# Shaping a minibinder against a Streptomyces DUF5753 protein

An exposed phenylalanine on a β-strand is the landmark of this site, which extends across neighboring loops to arginine-rich helices. The target is a DUF5753 domain-containing protein from Streptomyces, and the binder is a helical protein of 84 residues.

Target sequence: MIGTSHVPGLLQTEDYARAVFSYWVPELVTGDVEPRVEHRMRRKAVLERCPYEVVLHEPVLRTRVADRRVARAQLDQIIRESERPSVTVRVVPFDTDGFGGASSALLYVGGAVPALDTVQRDTPYGTAFLDDAMELRNMRTLFRKVESAALDPVRSRDFIHRLSKEL

Starting binder: SYFPDGPDLYVDAVALQNEKDPEIRKELASDIRTIVEFFIEDYGHKEPEKRKQILKLLKKLAKKFPEDFEEIIKYFQEELKPYN

Computed backbone of the complex, before any changes:
Amino acid sequence: MIGTSHVPGLLQTEDYARAVFSYWVPELVTGDVEPRVEHRMRRKAVLERCPYEVVLHEPVLRTRVADRRVARAQLDQIIRESERPSVTVRVVPFDTDGFGGASSALLYVGGAVPALDTVQRDTPYGTAFLDDAMELRNMRTLFRKVESAALDPVRSRDFIHRLSKEL
Amino acid sequence: SYFPDGPDLYVDAVALQNEKDPEIRKELASDIRTIVEFFIEDYGHKEPEKRKQILKLLKKLAKKFPEDFEEIIKYFQEELKPYN
């Protein structure tokens, strides 16, 4: 089981995205990172067009891809984006009883029902269009378990707000 | 190694398949092509399994949207042929 502990790209701040690209594509010099960051920030318009449902496990919210300032701004951004009518964010706290974990790709990409019809099972970069009926059923079952363990959206925002204040 | 745009590529592909507005479809297709170009540049030479998965995805998209993806498929295959 392989996954990443990153905030999904559609919810990332510019500085968080820059840190992600800098970490995972170290061959890029500073100037070459910026086109990738710019493209990711431009894609945020998709949030106005598509239902976007995300379940985030607590370690995703606590992973510092850069520093404390970037982490605080990133948590505040998730709260703001979660208030959009098209965006639903739920959190699974680390101490949730009976929750054994999930692939981080499922947790932050496994949004609405359409995403489950073409499932990304990523380790951590993609085998998502396997089209295997058994794999799709297994991933849908896992998503339902994760979703059932998650806080509702209001309590999720409160949880993220508390984490942000600790920074 | 981790491809940072990998998860977003599949989100965009799902959104494209469900979108009815032709202008939004063109934007999504353009976003997908840009991500694929970044993959070719950053990972294509060293990630054979990701190459197979992305090419499979592109061919699936081209069945429904041939004008948007036939050229990028050709480019993908030409640029990565030396590494096959």

The structures and binding outcomes described here all come from calculation, not measurement. Each step mutates the working design, the best binder so far, and is compared with it.

## The amino-terminal loop and helix 2

Step 1, Tyr2Glu, is predicted to weaken binding. The binder's tyrosine lies against target Thr4, His6 and Trp24, whereas glutamate reaches only the tryptophan and the binder shifts. A broad ring probably covers this patch better than a carboxylate does.

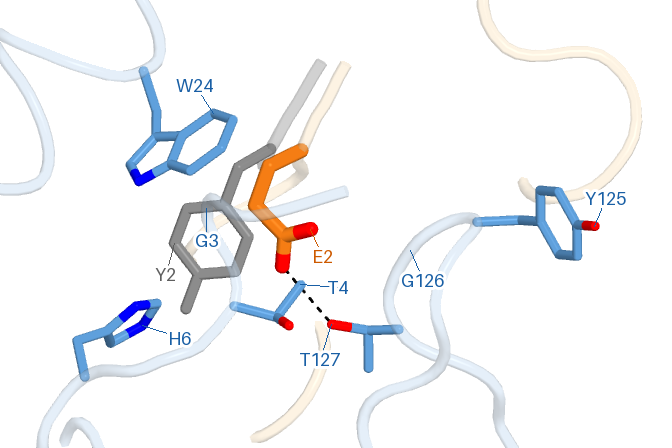
Tyr2Glu near target Thr4, His6 and Trp24, with the old side chain gray, the new one orange and target residues blue. Dashes in these pictures mark polar contacts in a single prediction; a bond that most other predictions lack is treated as absent in the text.

Step 2, Phe38Gln + Glu41Phe, underperforms in silico. In binder helix 2, Phe38 rests on target Arg36 and His39, and Glu41 forms a salt bridge with that arginine. Glutamine loses the histidine contact, and the new phenylalanine only grazes the arginine. Either loss could be responsible.

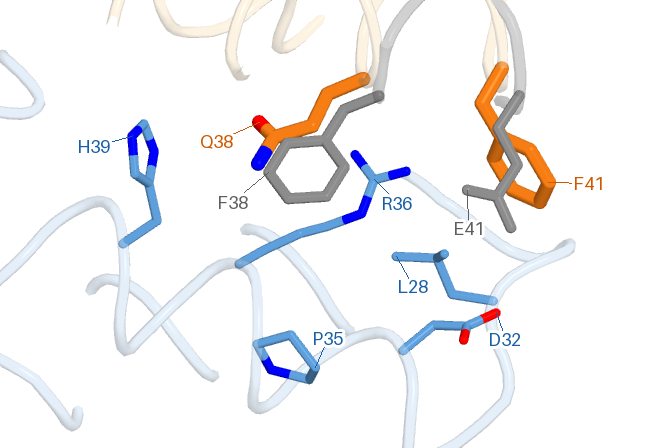
Phe38Gln + Glu41Phe near target Pro35, Arg36 and His39.

Step 3, Pro4Trp + Glu41Asp, leaves predicted binding about the same and is not kept. Tryptophan preserves a backbone hydrogen bond to target Arg40 but gives up proline's packing on target Phe21, Trp24 and Val25. The shorter aspartate loses the bridge to target Arg36. New contacts from binder residues 2, 3 and 8 may compensate.

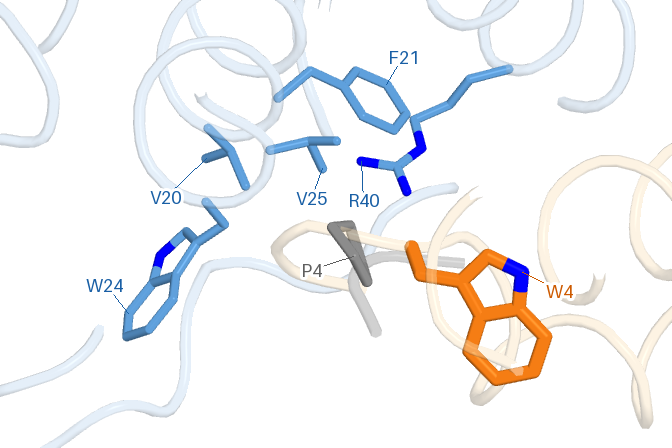
Pro4Trp near target Phe21, Trp24, Val25 and Arg40.

## Helix 1 and the target's strands

Step 4, Pro7Asp, is favored by the calculation and enters the working design. Proline hardly reaches target Tyr108 and Gln120. With aspartate, the binder repositions and its backbone hydrogen-bonds to Gln120, while binder Asp5 gains a salt bridge to target Arg43. The new acid sits near target Asp122, a like charge, so the benefit may come from the rearrangement more than from the charge itself.

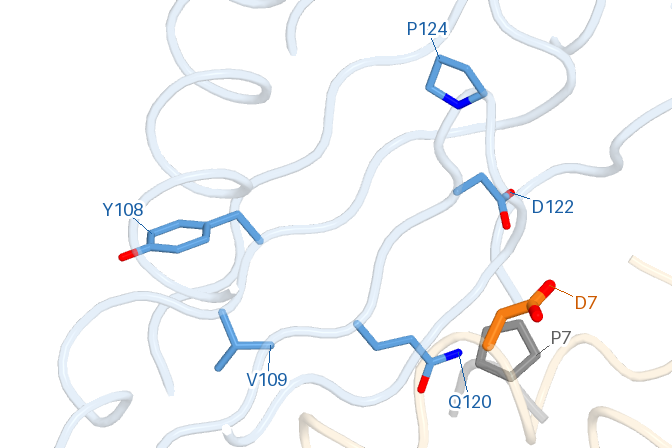
Pro7Asp near target Tyr108, Gln120 and Asp122.

Step 5, Asp7Glu + Tyr10His, makes little difference in silico and is set aside. The longer glutamate retains the backbone bond, packs on target Pro8 and Leu107, among others, and hydrogen-bonds to the target backbone at Gly9. Histidine keeps tyrosine's contact with target Phe129, loses Thr118 and bonds to Gln120. Binder Asp5 loses its bridge to target Arg40, which may offset these gains.

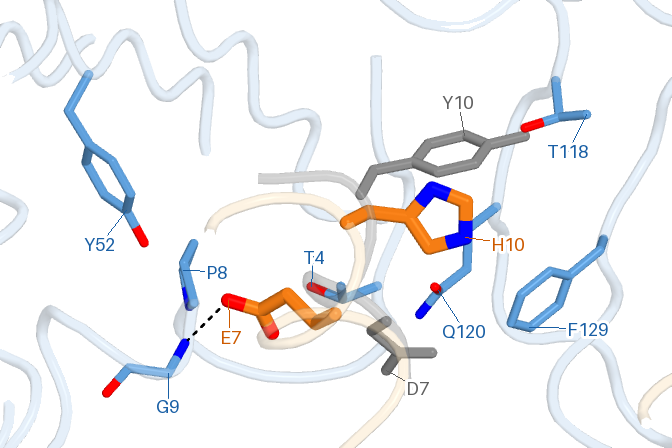
Asp7Glu + Tyr10His near target Pro8, Gly9, Gln120 and Phe129.

With step 6, Asp7Tyr, the design is expected to be a weaker binder. The ring packs on target Leu107 and Gln120, but the backbone bond to Gln120 disappears, as does the bond from binder Asp8 to target Gly9. Both acids tried at position 7 support hydrogen bonding, which seems to matter more here than bulk.

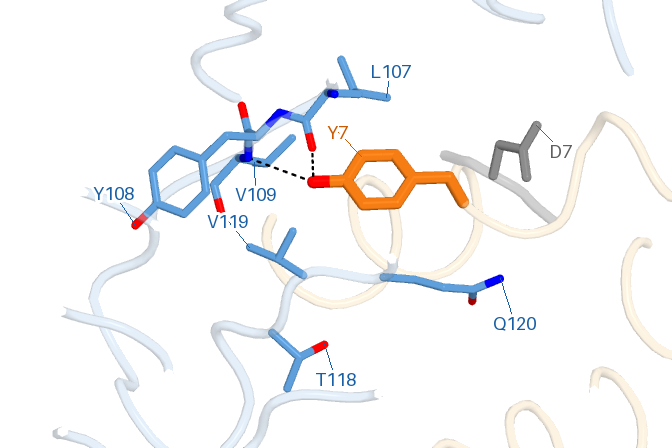
Asp7Tyr near target Leu107, Val109 and Gln120.

Step 7, Val11Leu, is also expected to hurt. The binder's valine sits among target Leu10, Val46, Cys50, Tyr52 and Val109. Leucine is larger, yet loses Val46 and Cys50, suggesting that this hydrophobic pocket suits a compact, β-branched side chain.

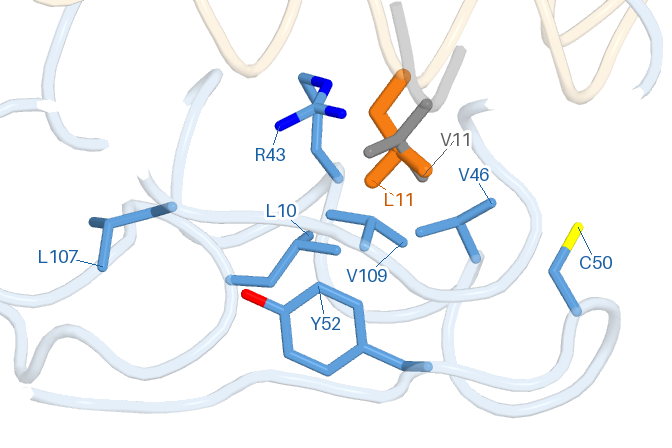
Val11Leu among target Leu10, Val46, Cys50, Tyr52 and Val109.

## Helices 2 and 3

The calculation disfavors step 8, Asp42Ser. The binder's aspartate packs on target Val25 and forms a salt bridge with target Arg36. Serine offers only a hydrogen bond to the arginine, probably a poor substitute for a charge pair and its accompanying packing.

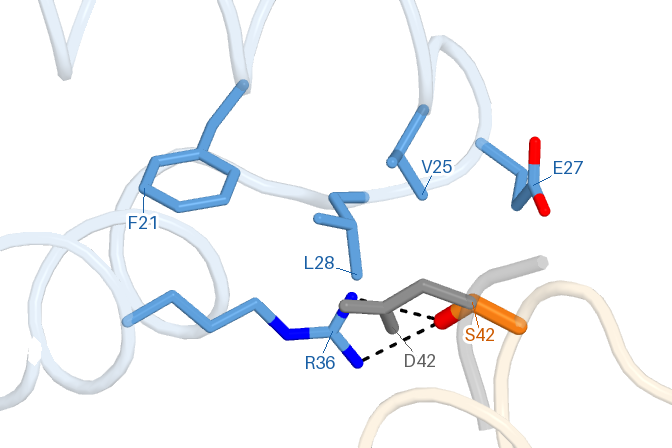
Asp42Ser near target Val25 and Arg36.

Step 9, Ala13Ile + Phe38Lys, is predicted to bind more weakly. In helix 1, alanine just brushes target Leu116, and isoleucine finds no stable partner. Lysine gives up the ring's packing on target Arg36 and His39 and brings a positive charge close to the arginine. Repulsion is a plausible cause, although the two mutations are not separated.

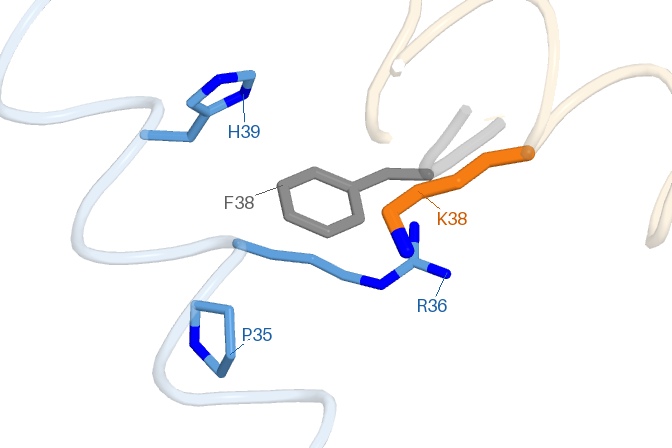
Phe38Lys near target Pro35, Arg36 and His39.

Step 10, Lys50Leu, outperforms the working design in silico and is carried forward. This helix 3 lysine scarcely meets target Thr127, whereas leucine packs on both Thr127 and Phe129, the landmark phenylalanine. The binder also shifts, and its Ser1 and Phe3 make backbone hydrogen bonds to Thr127. Covering the exposed ring with a nonpolar side chain likely contributes, along with these bonds.

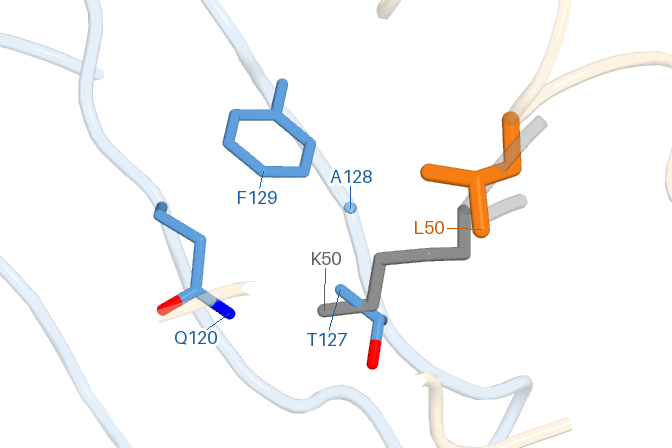
Lys50Leu near target Thr127, Ala128 and Phe129.

Step 11, Ile24Trp, is neutral in the calculation, so isoleucine stays. Both side chains pack on target Arg49 from helix 2. Tryptophan also reaches target Ala45, while binder Gln17 loses contact with target Leu116. The site appears to have room for the ring without rewarding it.

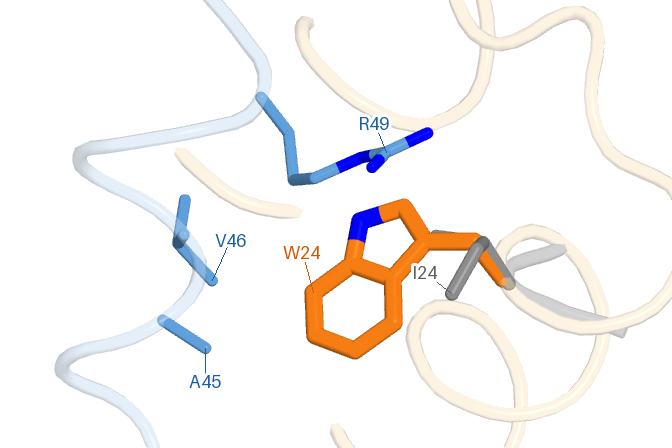
Ile24Trp near target Ala45, Val46 and Arg49.

Step 12, Phe38Ala, underperforms in silico. The binder's phenylalanine now spans target Pro35, Arg36 and His39, and alanine retains only the arginine. This single mutation isolates position 38. Glutamine, lysine and alanine all lose the histidine contact, which suggests that the ring's coverage is valuable.

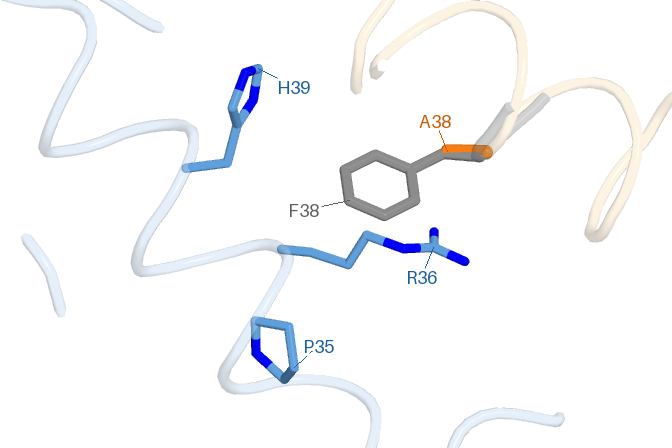
Phe38Ala near target Pro35, Arg36 and His39.

## Nonpolar contacts across the binding face

Step 13, Leu9Phe + Asn18Ala, has no clear effect on predicted binding and is not adopted. In helix 1, phenylalanine packs on target Phe129 just as leucine does, while alanine drops asparagine's contact with target Val113. Small gains around target Ala115 may balance losses elsewhere.

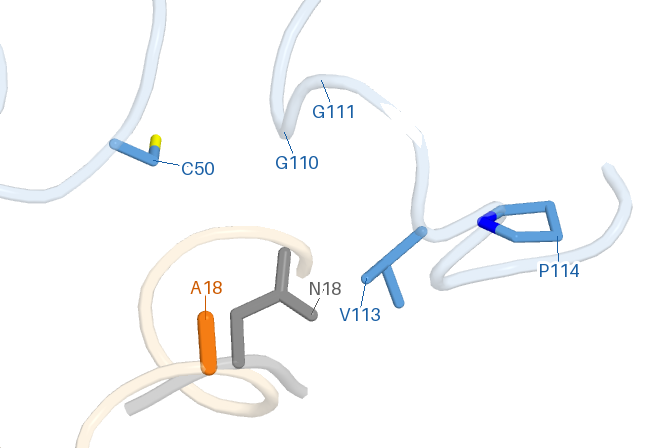
Asn18Ala near target Val113 and Pro114.

Step 14, Asp12Leu + Ile24Trp, is predicted to bind more tightly, and both mutations join the working design. Leucine trades a salt bridge to target Arg43 for packing on target Val46, and binder Asp5 picks up a bridge to that arginine. The binder's new tryptophan again covers target Ala45 and Arg49. Because Ile24Trp alone is neutral in the same background, Asp12Leu probably supplies the gain, though the two may cooperate. A salt bridge seems expendable when a neighboring acid can take it over.

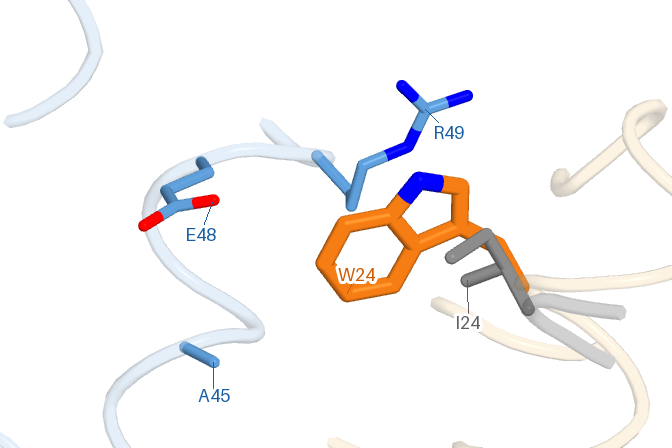
Ile24Trp near target Ala45, Glu48 and Arg49.

Step 15, Leu50Tyr + Leu57Asp, is disfavored by the calculation. Both helix 3 leucines pack on target Phe129, with Leu50 also reaching target Thr127 and Leu57 reaching target Leu116. Tyrosine makes no lasting contact, and aspartate keeps only Phe129. The backbone bonds from binder Ser1 and Phe3 also disappear. The nonpolar patch is probably less well covered, but neither mutation can be blamed individually.

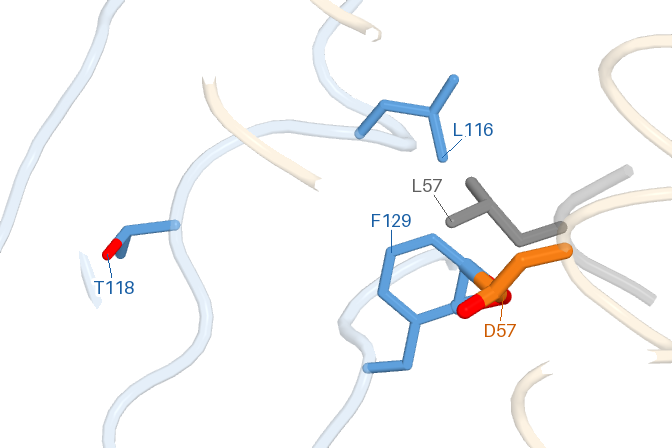
Leu57Asp near target Leu116, Thr118 and Phe129.

## The assembled interface

The best design overall comes from step 14 and carries Pro7Asp + Asp12Leu + Ile24Trp + Lys50Leu. It far outperforms the starting binder in silico, and its interface is modelled with confidence.

Final binder: SYFPDGDDLYVLAVALQNEKDPEWRKELASDIRTIVEFFIEDYGHKEPELRKQILKLLKKLAKKFPEDFEEIIKYFQEELKPYN

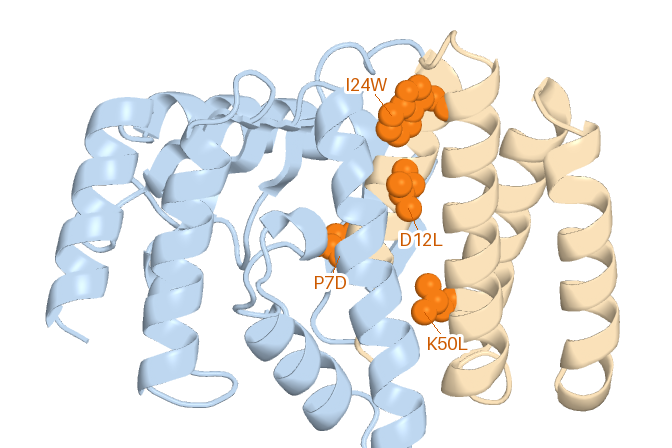
The whole final complex, with the target pale blue, the binder pale orange and side chains that differ from the start as orange spheres.

## What this target wants

The predictions favor nonpolar cover for target Phe129, supplied by binder leucines 9, 50 and 57 together with Ile54. They also favor a compact valine at binder position 11, in the pocket beside target Tyr52, and leucine at position 12 against target Val46, at least alongside tryptophan at position 24.

The target's arginines call for well-placed acids. Binder Asp5 and Asp8 pair with target Arg40 and Arg43, and binder Asp42 with target Arg36. An acid also suits binder position 7, where the final aspartate hydrogen-bonds to the target backbone at Gly9. Aromatic rings are preferred at binder position 2, against target His6 and Trp24, and at position 38, against target Arg36 and His39.

The calculations argue against replacing those rings with small or charged residues, placing tyrosine at position 7, enlarging Val11 to leucine, shortening Asp42 to serine, or making positions 50 and 57 more polar together. Larger side chains alone bring no predicted benefit at position 24 or position 11, so a residue's fit to its patch appears to matter more than its size.